# Side-chain changes in a minibinder for YbaB

The target was the nucleoid-associated protein YbaB from Mycobacteriaceae.

Target sequence: MSNDSIRNEFSEVLALVQEQMRDLSNIQQQRSTMTASATAADGMVEVTVNAQRTVVETVVDESYLEDHEFAELGGHITSAAQAAVRQLDKRSEALLAPMNERRKAVSEISGNVIGLPGFREALAEVSAMGDSLQSQPKRTDNDGDVDSSFPTIKG

Starting binder sequence: DDDDDAEEILEEMKDLASILKKLSDEIDSDPDDAMKLLFEAYKHLKVLYDMLSNTPDPSPEFPILKKAVKMAFRLVGIAYSMIVESLSS

Predicted structure:
């Protein structure tokens, strides 16, 4: 099995990495725009929180005082806000669970442990390759004078 | 001629390593930025893969390009796992 076999293997691994990047992009977008709402006072108080656990809306029913005292309102808002944060946490956990479960299952089956020492060792190998190129002196061609550089040499 | 290709390969690897070192330093304190850095590292991986796909075998630059692509896949894979673990905590 020649170098063509190696290139085919890299093509398959690249496709897997592309799927992983797509999944992360979707998760990042969903997390950043996530909101959650909860109610108190039999639905008469509703609080909505955003992904940063900040209250972004509170709605109190016009008929609230028919069944409740004004002195209770602060407690109902607090209760709804706390419940909304719990719902946010639950949704966030559910969003990540399939990815985390797959990662844990692979680690248990393969026996491979992805650790920071192995990562740092790999970085050191790559940095050594790059540093051989960087050991050459580089010219400094940036002079900051915009008026004297009307045309760039090529554009 | 072939000198330009070898220099480009090593420059891509240096950029990749720099990005992933920063990712490693930030992953606990700023996992959202770490994720952006992973997407940046992936761009460099894709450049290296495209270069490998277009490089004849045998050629002077093929062995170093093969090593670079293999290492780039390893590094990106580890960084992905670190990100997933960080987001799950």
């Amino acid at each position: 099995m020649s170098n063509d076999s190696i290139r085919n293997e890299f093509s398959e691994v690249l496709a897997l990495v592309q799927e992983q990047m797509r999944d992360l992009s979707n998760i990042q977008q969903q997390r950043s725009t996530m909101t959650a709402s909860a109610t108190a006072a039999d639905g008469m108080v509703e609080v909505t929180v955003n992904a940063q656990r900040t209250v972004v809306e509170t709605v109190v029913d016009e008929s609230y005082l028919e069944d409740h005292e004004f002195a209770e309102l602060g407690g109902h808002i607090t209760s709804a806000a706390q419940a909304a944060v719990r719902q946010l946490d639950k949704r966030s956990e559910a969003l990540l669970a399939p990815m985390n479960e797959r990662r844990k299952a692979v680690s248990e089956i393969s026996g491979n442990v992805i650790g920071l020492p192995g990562f740092r060792e790999a970085l050191a190998e790559v940095s050594a390759m790059g540093d051989s190129l960087q050991s050459q002196p580089k010219r400094t061609d940036n002079d900051g004078d915009v008026d004297s550089s009307f045309p760039t040499i090529k554009g | 001629d072939d000198d330009d290709d070898a220099e480009e390969i090593l420059e891509e690897m240096k950029d990749l390593a720099s990005i992933l070192k920063k990712l490693s330093d930030e992953i606990d304190s700023d996992p959202d930025d770490a994720m952006k850095l992973l997407f940046e590292a992936y761009k460099h991986l894709k450049v290296l893969y495209d270069m490998l796909s277009n490089t004849p075998d045998p050629s002077p630059e093929f062995p170093i390009l093969k090593k670079a692509v293999k290492m780039a896949f390893r590094l990106v894979g580890i960084a992905y796992s670190m990100i997933v673990e960080s987001l799950s905590s």

All structures and effects on binding described here came from computation, and none was measured.

## Round 1: V84A

The mutation V84A, in the binder's third helix, was predicted to weaken binding. Valine had rested against target M99 and R103, whereas the alanine variant could not be placed reliably on the target. Alanine lacks valine's two methyl branches and may have been too small to fill the site. The starting design remained the incumbent, the best design so far.

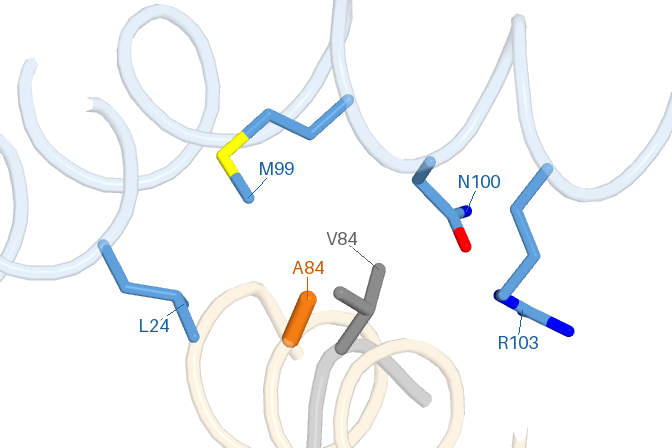
V84A laid onto the earlier design's pose, with the old side chain in gray, the new one in orange and target L24, M99, N100 and R103 in blue. Each close-up shows one of several predicted models, with close polar atoms joined by dashes; the text goes by what most predictions agree on, which may be fewer bonds.

## Round 2: R74I

R74I, also in the third helix, ranked about level with the incumbent and was not kept. Arginine had only grazed target G118 and A122, and isoleucine made no lasting contact.

The binder shifted on the target. Among other changes, its D32 gained a salt bridge to target R31, while its Y49 lost contact with target F10 and S11. These gains and losses may have offset each other.

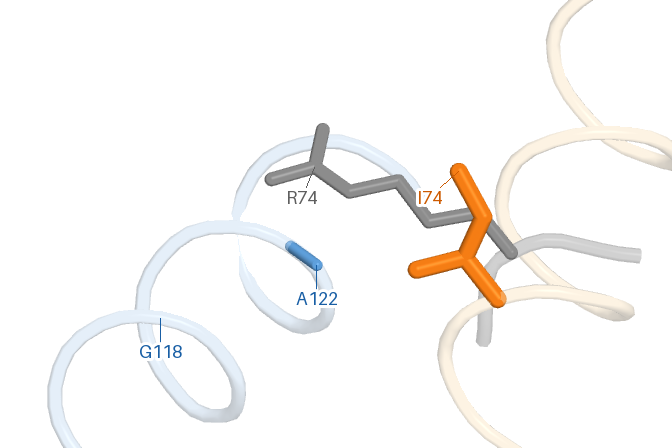
R74I beside target G118 and A122.

## Round 3: M35I and Y80F

M35I in the second helix and Y80F in the third together scored far above the incumbent. Methionine had touched only target Q28, but isoleucine also reached L24 and S25. Phenylalanine kept tyrosine's contacts with target Q20, L24 and M99 and added M21, R103 and V106. Elsewhere, binder D32 gained a hydrogen bond to target Q28, and binder Y42 gained one to the backbone of target L14.

A compact branched side chain and a ring without a hydroxyl plausibly fitted the greasy surface around target M21 and L24 more closely. Neither mutation was tried alone, so the credit could not be divided. Both were carried forward in the new incumbent.

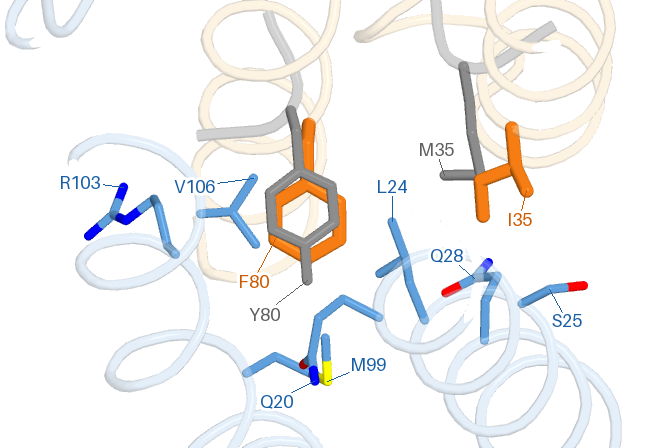
M35I and Y80F among target Q20, L24, S25, Q28, M99, R103 and V106.

## Round 4: R74E and V84W

Combining R74E and V84W, both in the third helix, was predicted to weaken binding greatly. In the current incumbent, binder R74 formed salt bridges with target E121 and E125 and a backbone hydrogen bond with S110. Glutamate lost these and lay against target I114 and P117 instead. Tryptophan kept valine's contacts with target L24, M99 and R103 but exchanged N100 for L96.

Charge reversal near two target glutamates was one possible cause, and crowding by the large indole ring was another. The pair was dropped without either being isolated.

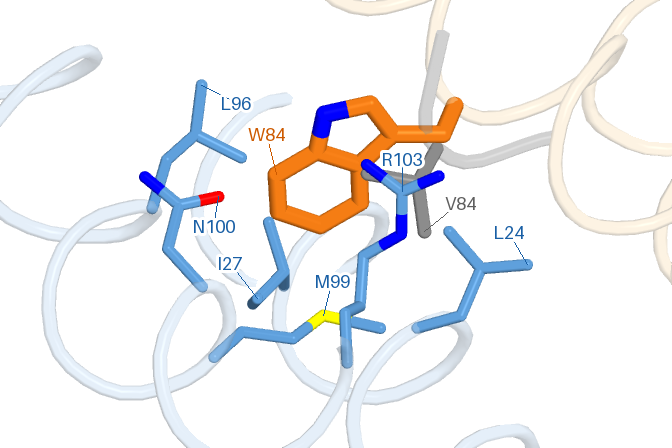
V84W with target L24, I27, L96, M99, N100 and R103.

## Round 5: L87E

With L87E, near the end of the third helix, the design ranked far lower. Leucine had lain against target Q28 and L96, its backbone hydrogen-bonded to R31. The variant yielded no trustworthy model of the complex. Although target R31 offered a positive charge nearby, losing a hydrophobic partner for L96 probably mattered more. Leucine stayed.

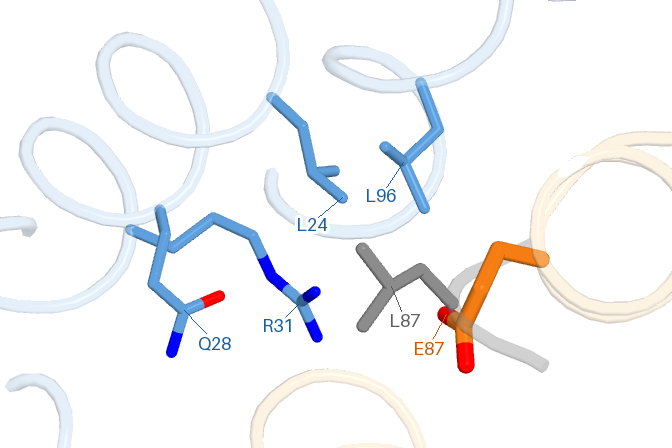
L87E near target L24, Q28, R31 and L96.

## Round 6: F73Q

F73Q, midway along the third helix, was predicted to strengthen binding. Phenylalanine had contacted target F10, V13, L14 and S110, with a backbone hydrogen bond to S110. Glutamine retained only F10 and V13, and binder S81 also lost its hydrogen bond to the backbone of target R103.

The contacts did not explain the gain, though a slimmer, more flexible side chain may have been easier to accommodate. The variant became the incumbent.

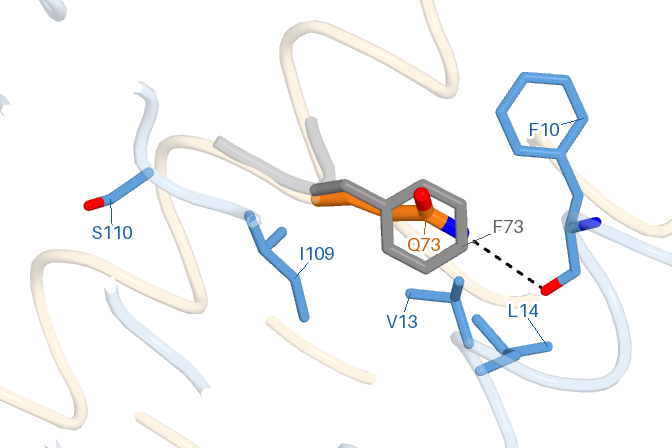
F73Q with target F10, V13, L14, I109 and S110.

## Round 7: F39K

The second-helix mutation F39K scored far below the incumbent and was discarded. The phenylalanine ring had lain across target M21 and S25. Lysine made a hydrogen bond to S25 but no longer touched M21, and binder F80 lost its contact with that methionine as well. Aromatic rings pair well with methionine, and a polar contact was apparently poor compensation for uncovering it.

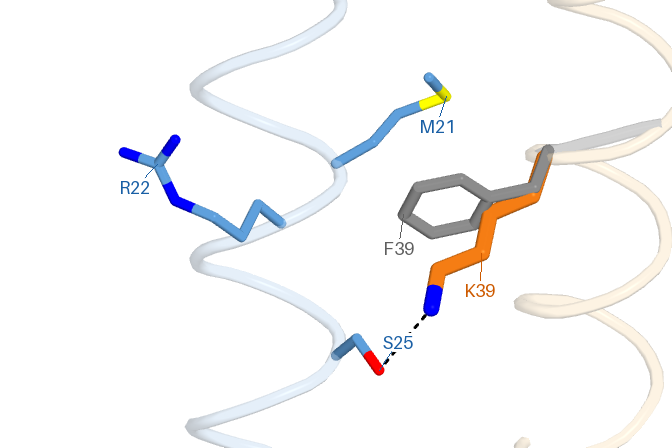
F39K facing target M21, R22 and S25.

## Round 8: A17L

A17L, in the binder's first helix, ranked lower than the incumbent. Alanine had touched target V126, and leucine extended to L123 and S127 too. Nearby, binder S24 gained hydrogen bonds to target R120. However, binder M13 came away from target V126, and in the binder's loop, T55 and D57 lost hydrogen bonds to target R7 and N3, respectively.

The larger side chain may have nudged the binder enough to trade distant contacts for local ones. Alanine was retained.

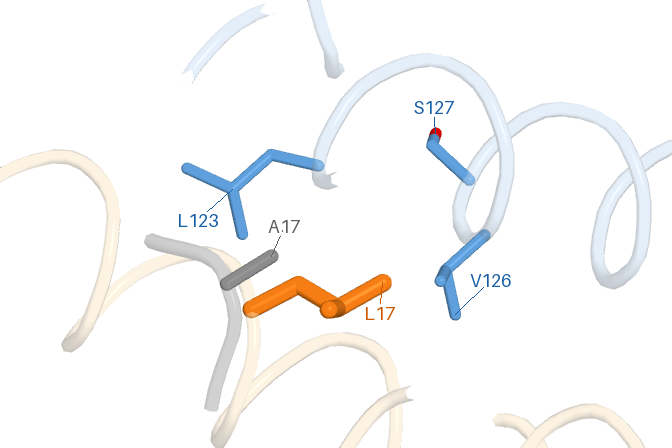
A17L against target L123, V126 and S127.

## Round 9: Y42L and Q73L

The pair Y42L and Q73L, in the second and third helices, was predicted to weaken binding. Tyrosine had spanned target L14, V17, Q18 and M21 and hydrogen-bonded to the backbone of L14. Leucine in its place reached only Q18 and M21. At binder position 73, leucine touched target F10 and V13, just as glutamine had. Binder R74 also lost its salt bridge to target E125.

The loss of tyrosine's reach and hydroxyl seemed the likelier cause, but the mutations were not separated. Neither was kept.

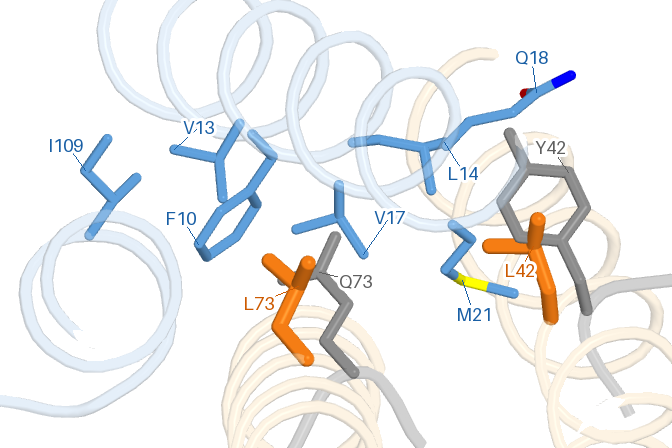
Y42L and Q73L along target F10, V13, L14, V17, Q18, M21 and I109.

## Round 10: F39K and P63Q

F39K in the second helix, this time with P63Q early in the third, ranked far lower. No dependable pose emerged, so nothing could be said of what replaced phenylalanine's contacts with target M21 and S25. The proline had made no consistent contact with the target. Since F39K alone had already fared poorly, it could have accounted for the result, leaving the effect of P63Q unknown. The incumbent stood.

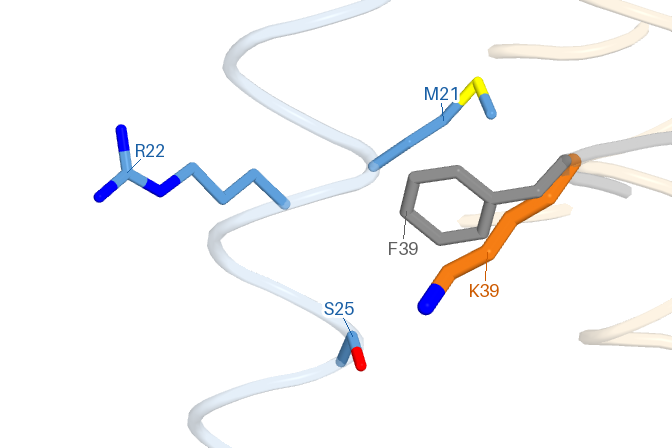
F39K laid onto the earlier design's pose, beside target M21, R22 and S25.

## Round 11: A17I

A17I, in the first helix, scored far below the incumbent. Isoleucine kept alanine's contact with target V126 and added S127, while binder D25 gained a salt bridge to target R120. Once again the loop suffered: binder T55 lost its hydrogen bond to target R7, and binder D57 lost both its salt bridge to R7 and its packing against target N3.

Both larger residues thus disturbed the same distant region, suggesting that position 17 had little room to spare. Isoleucine branches close to the backbone and suits helices less well than leucine, which may explain its greater cost. It was not adopted.

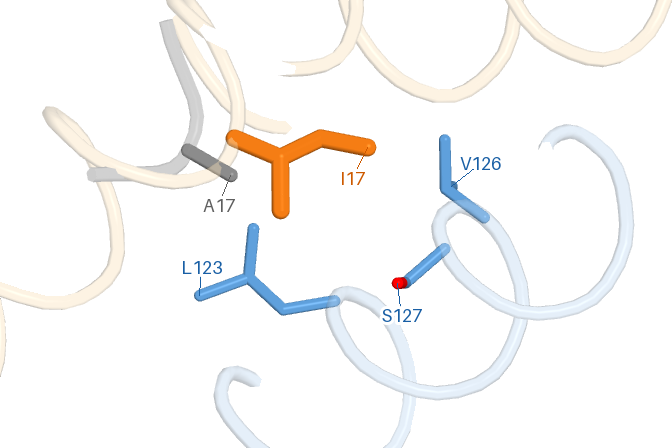
A17I against target L123, V126 and S127.

## Round 12: T55Q

Binding was predicted to weaken sharply with T55Q, in the loop between the second and third helices. Threonine had hydrogen-bonded to target R7 through its backbone, and the variant had no reliable bound arrangement. Glutamine could in principle make the same bond, so the contact alone did not account for the loss. Threonine, which was kept, may have helped hold the loop in shape.

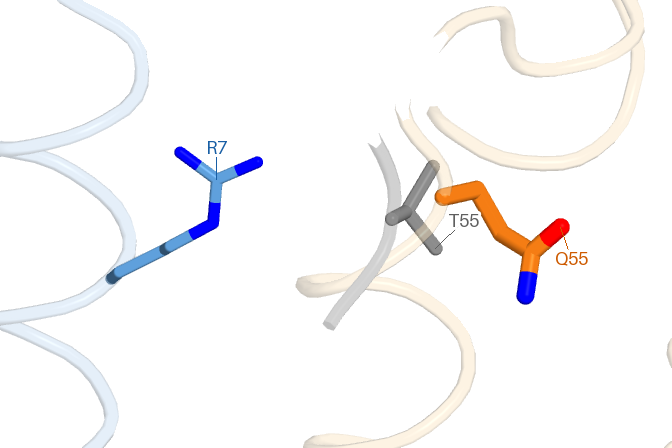
T55Q laid onto the earlier design's pose, next to target R7.

## Round 13: D57Y and Q73Y

Together, D57Y in the loop and Q73Y in the third helix ranked far lower than the incumbent. Aspartate had formed a hydrogen bond with target N3 and a salt bridge with R7, despite lying near the like charge of D4. Tyrosine merely rested against N3. At binder position 73, tyrosine kept target V13 but traded F10 for V17.

Either the lost polar bonds or the return of a bulky ring at position 73 could have been responsible. Both mutations were set aside.

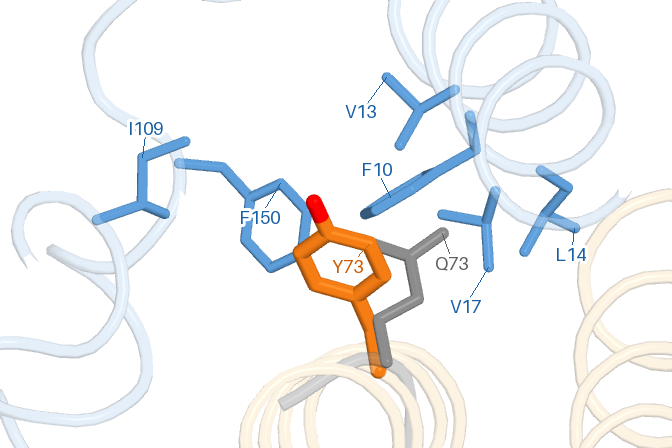
Q73Y with target F10, V13, L14, V17, I109 and F150.

## Round 14: S24D

S24D, in the first helix, scored above the incumbent. Serine had touched target F119, and aspartate preserved that contact while adding a salt bridge to R120. Binder L20 also gained contact with target L123, and binder K21 formed a hydrogen bond to S127. A few interactions disappeared, including the salt bridge from binder R74 to target E125.

The likely benefit was a complementary charge at the rim of a hydrophobic patch, supplied with little extra bulk. This variant took over as the incumbent.

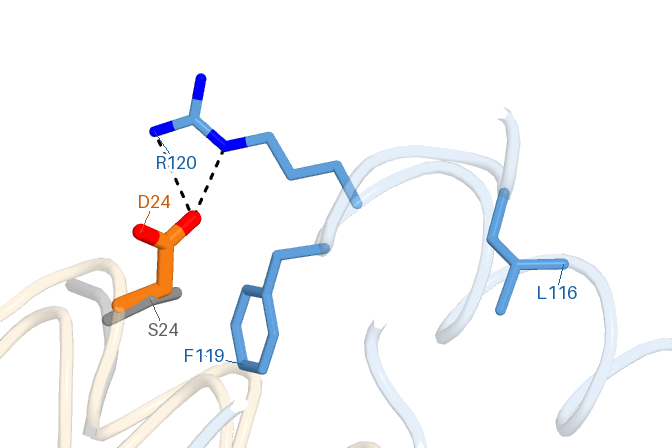
S24D beside target L116, F119 and R120.

## Round 15: F39H

F39H, in the second helix, was predicted to weaken binding. Phenylalanine had covered target M21, R22 and S25. Histidine still touched M21 and formed hydrogen bonds to its backbone and to S25, but it lost R22. Binder A17 also slipped away from target V126.

The penalty was milder than lysine's had been, consistent with a site that preferred a nonpolar ring to added hydrogen bonds. Phenylalanine remained.

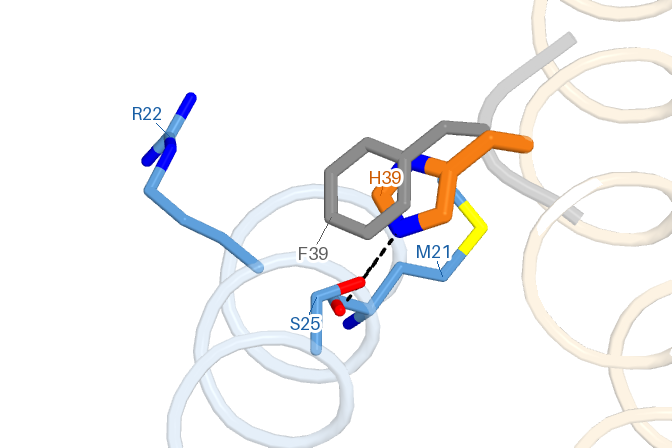
F39H facing target M21, R22 and S25.

## The final design and what YbaB favored

The best design came from round 14 and carried S24D, M35I, F73Q and Y80F. It ranked far higher than the starting design, and its interface was modelled with confidence.

Final binder sequence: DDDDDAEEILEEMKDLASILKKLDDEIDSDPDDAIKLLFEAYKHLKVLYDMLSNTPDPSPEFPILKKAVKMAQRLVGIAFSMIVESLSS

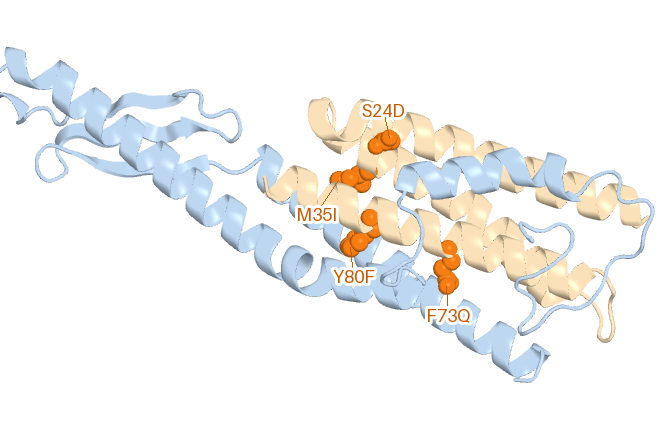
The final complex, with the target in pale blue, the binder in pale orange and the side chains that differ from the start as orange spheres.

The predictions favored hydrophobic cover over target M21, L24, L96 and M99, supplied by binder I35, F39, F80, V84 and L87. Charged or polar replacements at 39, glutamate at 87 and alanine at 84 all scored lower. Along target F10 to M21, binder Y42 and Y49 provided broad contact, while glutamine was preferred to phenylalanine at position 73.

Around target F119, L123 and V126, the modelled interface relied on binder L20 and L75, with a small alanine favored at 17. At the edges, the favored design paired acidic side chains with arginines: binder D24 with target R120, D57 with R7, and E85 with R103, though only D24 was tested alone. Threonine was preferred to glutamine at loop position 55.

Above all, the predictions argued against exchanging nonpolar packing near target M21 for hydrogen bonds, and against added bulk at binder position 17, where new local contacts came with the loss of the loop's bonds near target R7.